Minibinder design against holo-[acyl-carrier-protein] synthase

A tryptophan with a glycine-rich loop just before it marks this site on holo-[acyl-carrier-protein] synthase, from the Terrabacteria group. Beside it lie hydrophobic side chains and several arginines on neighbouring helices.

Target sequence: MNIQKKAETIAALQGREIPVIIGIGTDIVDNKRLYNILERVGERFLSRVYTPREIELCTNSKGLKAQSLAARFAGKEAVAKALGTGIGPVGWKEIEIVADASGAPTVKLTGKALEQARRQGICQTKISLSHTEEYSVAFVLLTG

Starting binder, 70 residues: MSEEEYEKYDYFYREIKEFLKFAEKNKKNKKLRKSLKESAIVFVELAEMSSNAEKYPRLIKRLKKFLKSI

The predicted pose of the binder on its target:
């Protein structure tokens, strides 16, 4: 099966690298569970899991956008799974999920998460977030 | 991974362990009771949502026992 090898050769001649999938991760979060945590211990939970930029992105004139927070929690877990560490060796705030100019989610890695990504040769993080009223889900591909 | 390896390489493990050392020493301090309870709630919820309850079950059991005791 040489179709992949031919594509790699063509990309190399054009000065482009064919991305290699290094990691994949997904996570599903029960929105009601996150809502209950926010109600009970919101400030302490937020400060441990989210950066100030993420909190600002998930706040509007009506208050906290809890589904946006749940989706980002799922995103952080999915990134950590894709890195192969889970949360623990890397922290939640080291996986920051913000937005580009179009509003699409993007991932910024810092600290131990960034070190792990560099060690694995990861150059890009692709993320997709979705939710229903009950659940939020994240899908992550790490490529290099 | 052993407890020694978690101590060395796992940020969340270390935070729970440091919290429990402080919290258990200060269990009877009424000024700290609310903050200790709230912190323990956050750690339990995060450990369960992140599947870390399965990675270091003795530490998480100790945490849950502390939470029930206050």
């Amino acid at each position: 099966m040489n179709i992949q090898k031919k594509a790699e050769t063509i990309a190399a001649l054009q000065g482009r690298e064919i991305p290699v999938i290094i990691g994949i991760g997904t996570d599903i979060v029960d929105n009601k569970r996150l809502y209950n945590i926010l109600e009970r211990v919101g400030e302490r939970f937020l400060s441990r899991v989210y950066t100030p930029r993420e909190i600002e992105l998930c706040t509007n004139s009506k208050g906290l956008k809890a589904q946006s927070l749940a989706a980002r929690f799922a995103g952080k877990e999915a990134v950590a799974k894709a890195l192969g560490t889970g949360i623990g060796p890397v922290g939640w705030k080291e996986i920051e999920i913000v937005a580009d100019a179009s509003g699409a989610p993007t991932v910024k890695l810092t600290g131990k998460a960034l070190e792990q990504a560099r060690r694995q040769g990861i150059c890009q993080t692709k993320i997709s977030l979705s939710h229903t009223e009950e659940y939020s889900v994240a899908f992550v591909l790490l490529t290099g | 991974m052993s407890e020694e390896e978690y101590e060395k390489y796992d940020y969340f493990y270390r935070e729970i362990k440091e919290f429990l050392k402080f919290a258990e020493k200060n269990k009877k301090n009424k000024k700290l009771r609310k903050s200790l309870k709230e912190s323990a709630i956050v750690f339990v919820e995060l450990a369960e949502m992140s599947s870390n309850a399965e990675k270091y079950p003795r530490l998480i059991k100790r945490l849950k026992k502390f939470l029930k005791s206050i």

The binder lays its third helix across the target's helices, while the start of its second helix meets the loop around target Gly88, close to that tryptophan, Trp92. All structures, and all gains, losses and ties reported here, are computed estimates rather than measurements. Each design is made from and compared with the baseline, the best binder up to that point.

Design 1. Y9F+E45P comes out far behind in the prediction. Binder Glu45, in the third helix, forms salt bridges with target Arg33 and Arg40 and rests against Ile37, whereas Tyr9, in the first helix, only grazes target Gly88 and Pro89. The variant cannot be placed reliably. Proline removes the charge and tends to break helices, making it the likelier cause, though the edits are not separated.

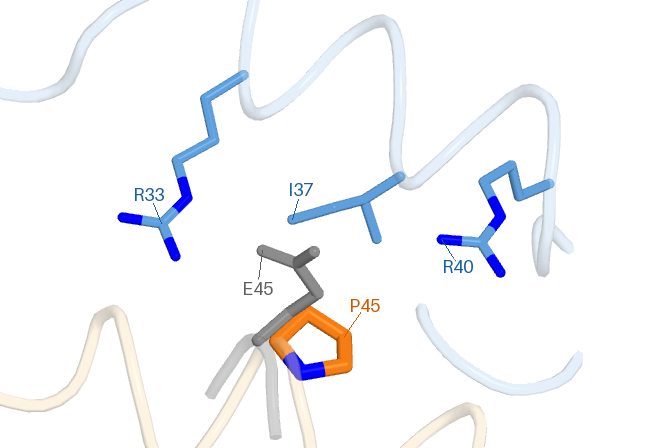
E45P near target Arg33, Ile37 and Arg40, with the old side chain in gray, the new one in orange and target residues in blue. Only one of the repeated predictions is pictured each time, with dashes for its possible hydrogen bonds; the text follows the consensus of the predictions, so the two can differ.

Design 2. With N52L, the binder comes out well behind in the prediction. Asn52, in the loop after the third helix, hydrogen-bonds to the backbone of target Ile87. Leucine's side chain cannot do this and hardly reaches that residue. Binder Ser50 gains a hydrogen bond to target Glu77, apparently too little to compensate.

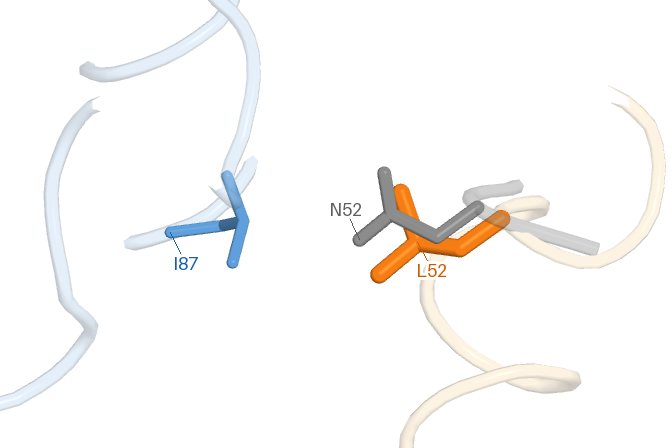
N52L beside target Ile87.

Design 3. The prediction puts F12W+L46H far behind, with no dependable binding mode. In the baseline, Phe12 of the second helix leans on target Trp92, and Leu46 of the third sits in a pocket formed by target Phe45, Arg48, Val49, Phe73 and Trp92. A polar histidine probably suits this mostly hydrophobic pocket poorly, but the larger ring at position 12 may also contribute.

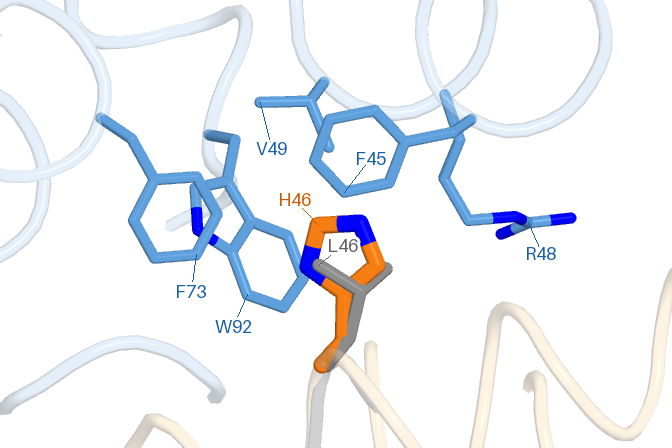
L46H overlaid on the baseline's pose, among target Phe45, Arg48, Val49, Phe73 and Trp92.

Design 4. E45Y+L46K comes out a long way behind in the prediction, and the binder docks differently. Tyr45 lies against target Val41, without the salt bridges that glutamate makes to Arg33 and Arg40. Lys46 keeps only target Phe73 from the leucine's pocket and pairs with Glu77. The new salt bridge seems a poor exchange for disturbing both positions at once.

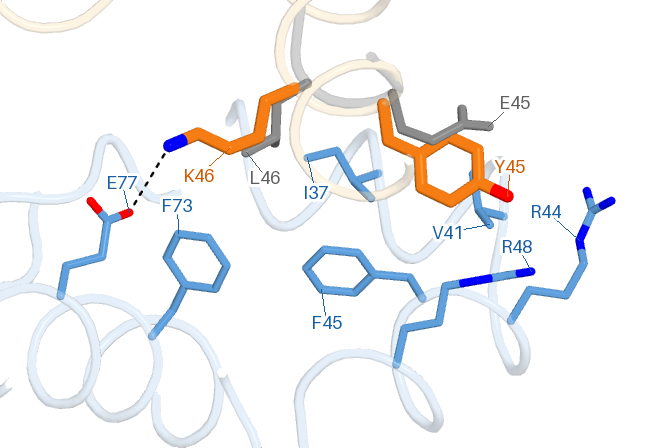
E45Y+L46K with the old binder overlaid on the new pose, near target Val41, Phe45, Phe73 and Glu77.

Design 5. Y9N+S50T comes out behind in the prediction. Asn9 skims target Gly88 and Pro89 much as tyrosine does. In the third helix, Thr50 presses against target Glu77 and Trp92, which serine only brushes. The contacts do not explain the loss, although threonine's branched side chain is generally less comfortable in a helix.

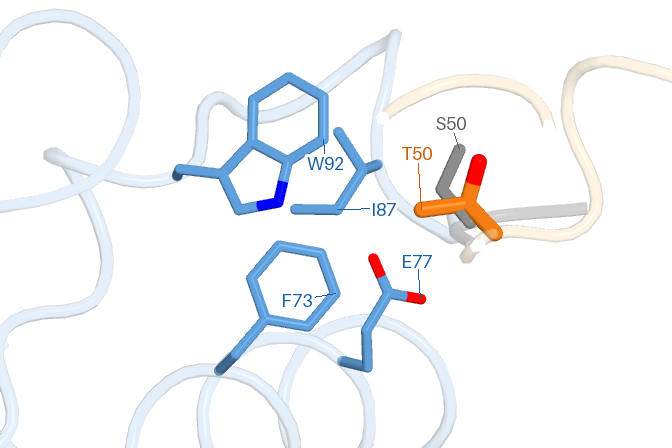
S50T near target Phe73, Glu77, Ile87 and Trp92.

Design 6. For E15F, the prediction comes out far behind the baseline. Glu15, on the binder's second helix, forms a salt bridge with target Arg48. Phenylalanine offers bulk without charge, and no convincing complex emerges. Since this is a lone edit, it suggests that the pairing with Arg48 helps hold the binder in place.

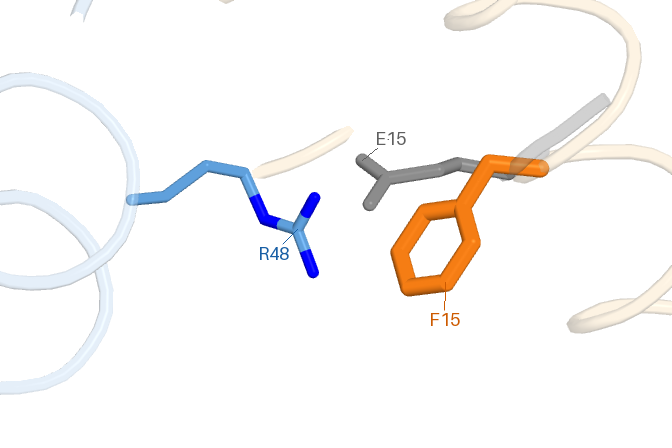
E15F overlaid on the baseline's pose, beside target Arg48.

Design 7. D10H+Y11H also comes out far behind in the prediction. Binder Asp10, in the loop before the second helix, rests on target Gly88, and Tyr11 makes a backbone-to-backbone hydrogen bond with the same glycine. His10 has no lasting contact, and His11 merely grazes target Gly88 and Lys112. Binder Lys55 loses its bond to the target's Ile87 backbone, while Asn52 gains one to that of Thr85. Even a backbone bond, it seems, depends on the side chains around it.

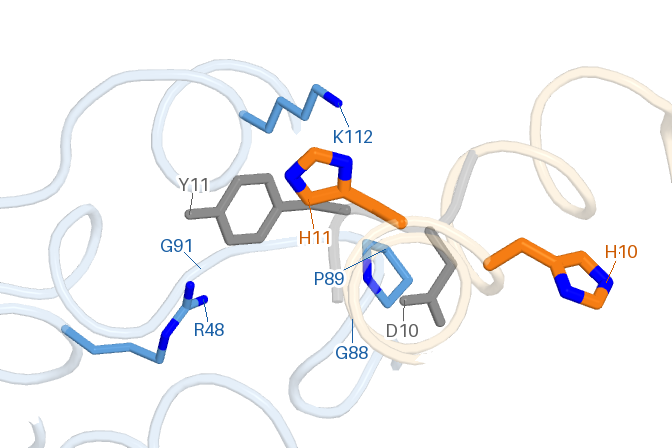
D10H+Y11H near target Gly88, Pro89, Gly91 and Lys112.

Design 8. In the prediction, E45L comes out far behind. Leucine keeps the contact with target Ile37 but cannot form salt bridges with Arg33 and Arg40. Binder Glu48 and Met49 lose their hold on Arg33 as well. Leucine favors helices, so the missing charge is a better explanation than a damaged fold.

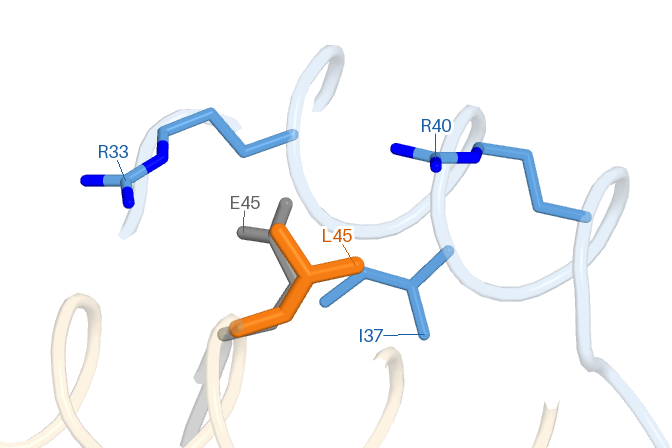
E45L with target Arg33, Ile37 and Arg40.

Design 9. L46W comes out behind by a wide margin in the prediction, leaving the binder's position uncertain. Tryptophan is largely hydrophobic, like the leucine it replaces, but much bigger. The pocket between target Phe45, Val49, Phe73 and Trp92 probably has no room for it.

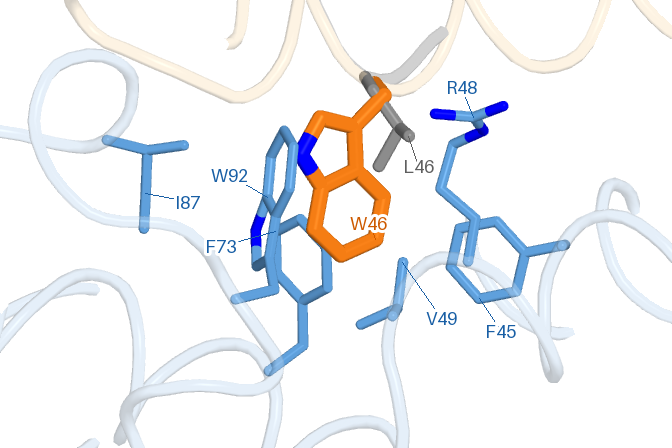
L46W overlaid on the baseline's pose, among target Phe45, Arg48, Val49, Phe73, Ile87 and Trp92.

Design 10. The pair F12L+S39W comes out far behind in the prediction. It takes away the aromatic ring that meets target Trp92 and replaces Ser39, a third-helix residue hydrogen-bonded to target Arg44, with a bulky one. No trustworthy arrangement is found, and either edit could be responsible.

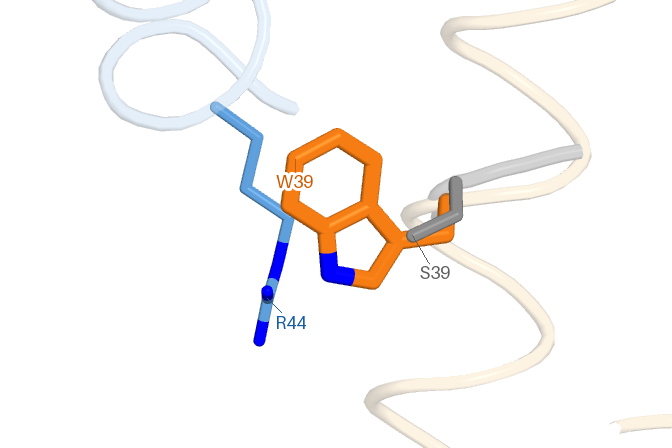
S39W beside target Arg44.

Design 11. S35E comes out ahead in the prediction and becomes the baseline. Position 35, early in the third helix, makes only glancing contact with target Arg44 as either serine or glutamate, so no new contact explains the gain. Longer-range attraction to the arginine may help, as may glutamate's greater preference for helices.

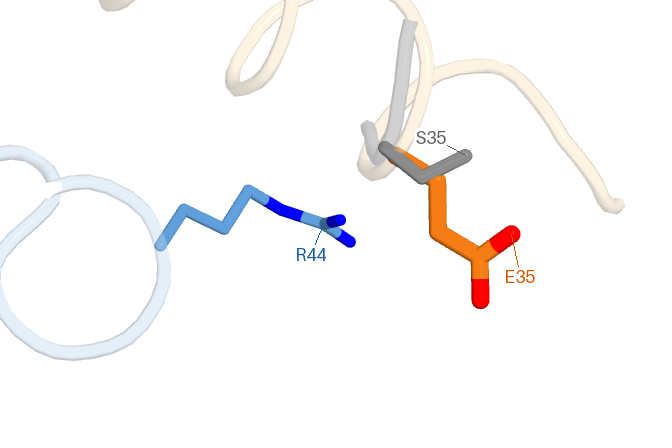
S35E near target Arg44.

Design 12. Against this baseline, E35Y comes out behind in the prediction. Tyrosine lies against target Arg44 more fully than glutamate does, yet the closer contact brings no benefit. The lost charge or the ring's bulk could be the cost, and Glu35 stays.

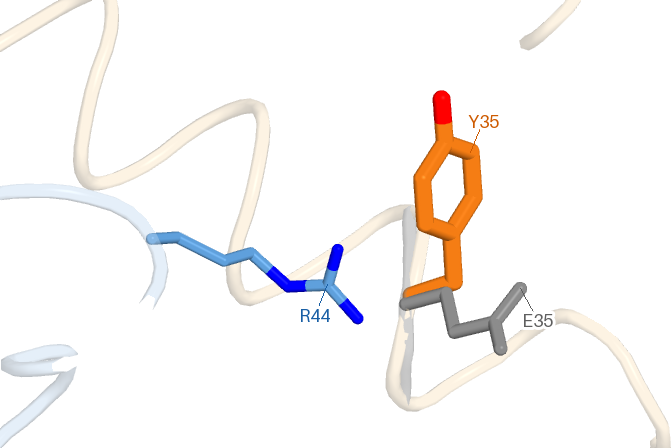
E35Y beside target Arg44.

Design 13. The prediction has D10T coming out behind. Thr10 touches target Pro89 as well as Gly88, and binder Tyr13 now reaches Gly88. Binder Asn52 gains contact with target Gly86 and a hydrogen bond to the Thr85 backbone, but Lys55 loses its bond to the Ile87 backbone. That bond also disappears in design 7, so Asp10 may help seat the binder along this loop.

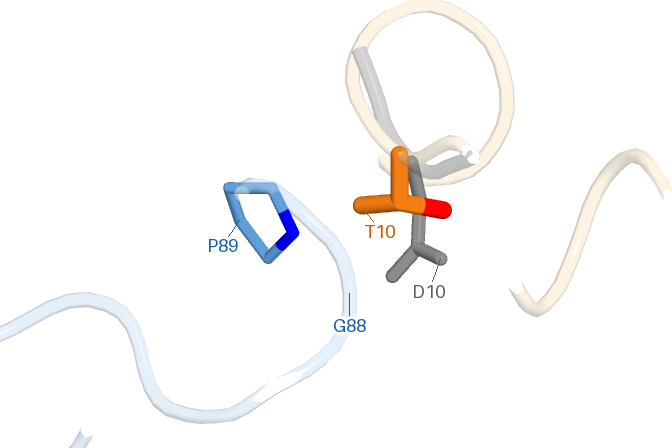
D10T with target Gly88 and Pro89.

Design 14. L46S+S50T comes out far behind in the prediction. Of the leucine's pocket, the small, polar Ser46 reaches only target Trp92, while Thr50 settles against target Phe73 and Glu77. An underfilled pocket is the probable problem, though S50T is also part of the loss in design 5 and may share the blame.

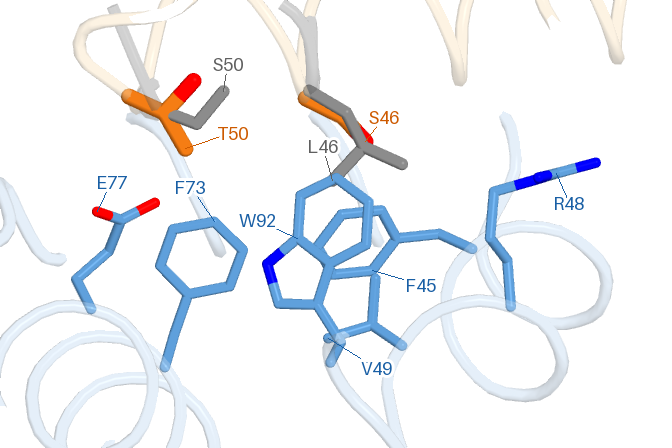
L46S+S50T among target Phe45, Arg48, Val49, Phe73, Glu77 and Trp92.

Design 15. With Y9F+E45Q, the binder again comes out far behind in the prediction. Phe9 remains at the fringe of target Gly88 and Pro89. Gln45 preserves glutamate's shape, touches target Ile37 and hydrogen-bonds to Arg33, but both salt bridges are gone. Y9F is not tested alone, but taken with E45L the result suggests that position 45 needs a negative charge.

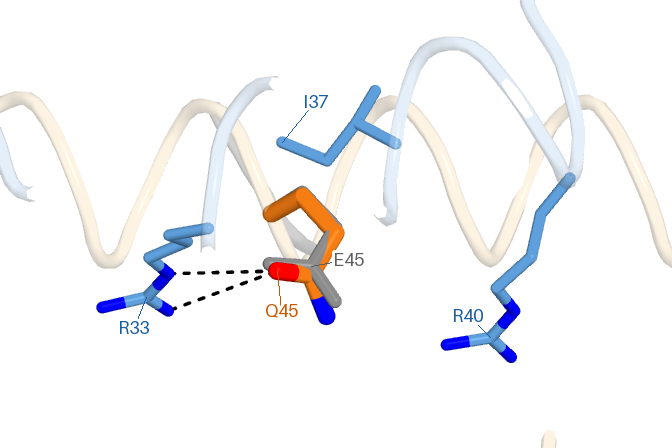
E45Q with target Arg33, Ile37 and Arg40.

Design 16. Y11F+S39D comes out ahead in the prediction, and both edits are carried forward. Phe11 keeps the backbone hydrogen bond to target Gly88 and now nestles against Ile87, Gly88, Val90, Gly91 and Trp92; without a hydroxyl, the ring may fit this nonpolar patch more easily. Ser39 only brushes target Arg44 in the Glu35 baseline, whereas Asp39 lies against it and forms a salt bridge. Both changes look useful, but their shares cannot be separated.

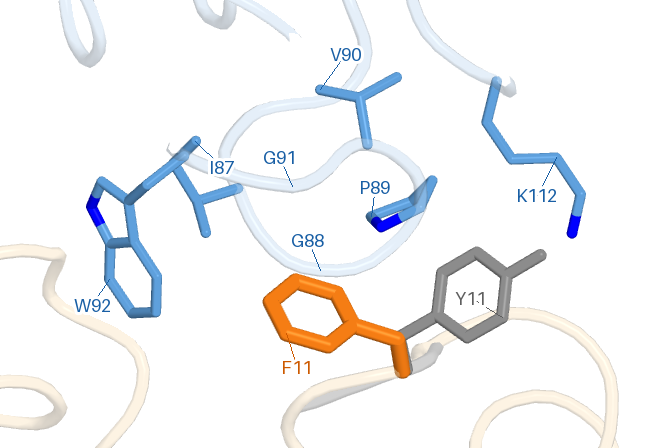
Y11F against target Ile87, Gly88, Pro89, Val90, Gly91 and Trp92.

Design 17. D39Y+S50H comes out well behind in the prediction. Tyr39 gives up the salt bridge and scarcely meets target Arg44 or Arg48. His50 hydrogen-bonds to target Glu77 and the Ile87 backbone and touches Ile87 and Trp92. Binder Val42 and Leu46 gain contact with target Ile37, and Glu48 with Arg33, but binder Glu35 and Glu38 no longer lie against Arg44, and Glu38 also leaves target Val41. The helix appears to shift at the expense of its grip around Arg44.

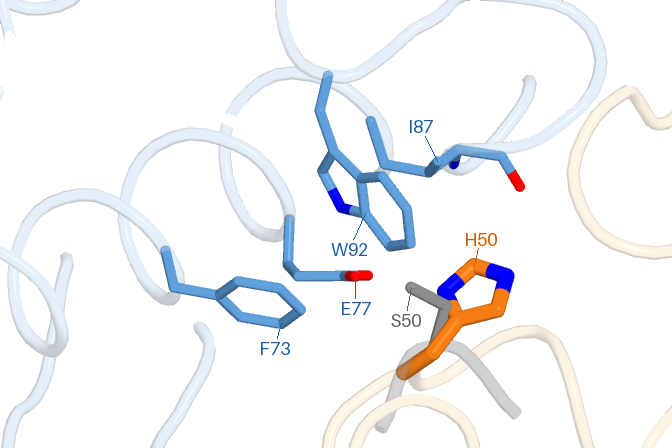
S50H near target Phe73, Glu77, Ile87 and Trp92.

Design 18. E35L comes out about level in the prediction, so the baseline keeps Glu35. In this baseline the glutamate rests against target Arg44, and leucine does likewise. Binder Glu38 loses its close packing with Arg44, while Lys55 gains a hydrogen bond to the target's Thr85 backbone. Charge seems dispensable at position 35, at least with Asp39 present.

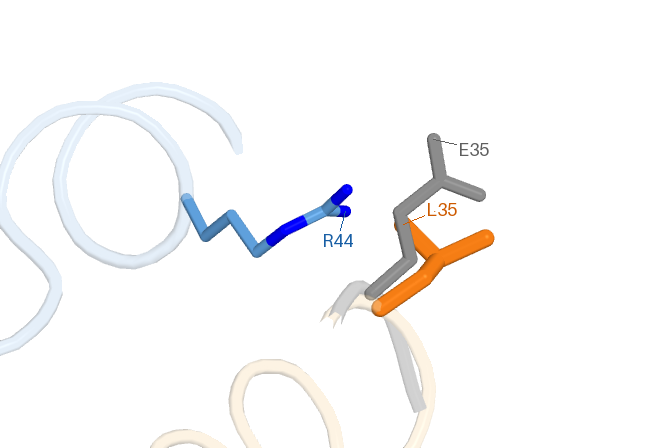
E35L beside target Arg44.

The best binder overall is design 16, which carries Y11F+S35E+S39D. It comes out ahead of the starting binder in the prediction, and its interface is modelled with confidence.

Final sequence: MSEEEYEKYDFFYREIKEFLKFAEKNKKNKKLRKELKEDAIVFVELAEMSSNAEKYPRLIKRLKKFLKSI

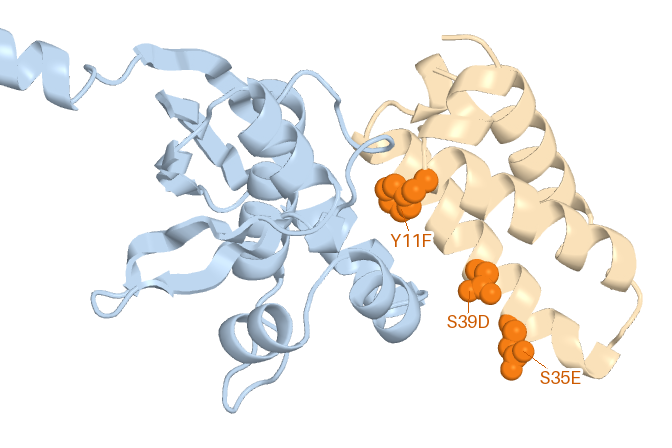
The whole final complex, with the target in pale blue, the binder in pale orange and the side chains that differ from the start as orange spheres.

For this target, the predictions favor a hydrophobic core flanked by acidic side chains. At the centre, binder Leu46 fills the pocket of target Phe45, Val49, Phe73 and Trp92, with Val42 and Met49 extending the nonpolar surface. Around it, binder Glu45 pairs with target Arg33 and Arg40, Glu15 with Arg48, and Glu38 and Asp39 with Arg44. Position 35 is more forgiving, taking glutamate or leucine, though serine and tyrosine each trail glutamate.

Along the target's glycine-rich loop, the favored binder keeps Asp10 against Gly88, has phenylalanines at positions 11 and 12 next to Trp92, and uses Asn52 and Lys55 to hydrogen-bond with the Ile87 backbone. The predictions argue against polar, charged or oversized residues at binder position 46, neutral ones at 45, and hydrophobic replacements for Glu15 or Asn52. Large aromatics at position 39 and bigger side chains at 50 also fare poorly, though they are only tried alongside other edits. Added contacts do not appear to make up for a lost salt bridge or backbone hydrogen bond at these anchoring positions.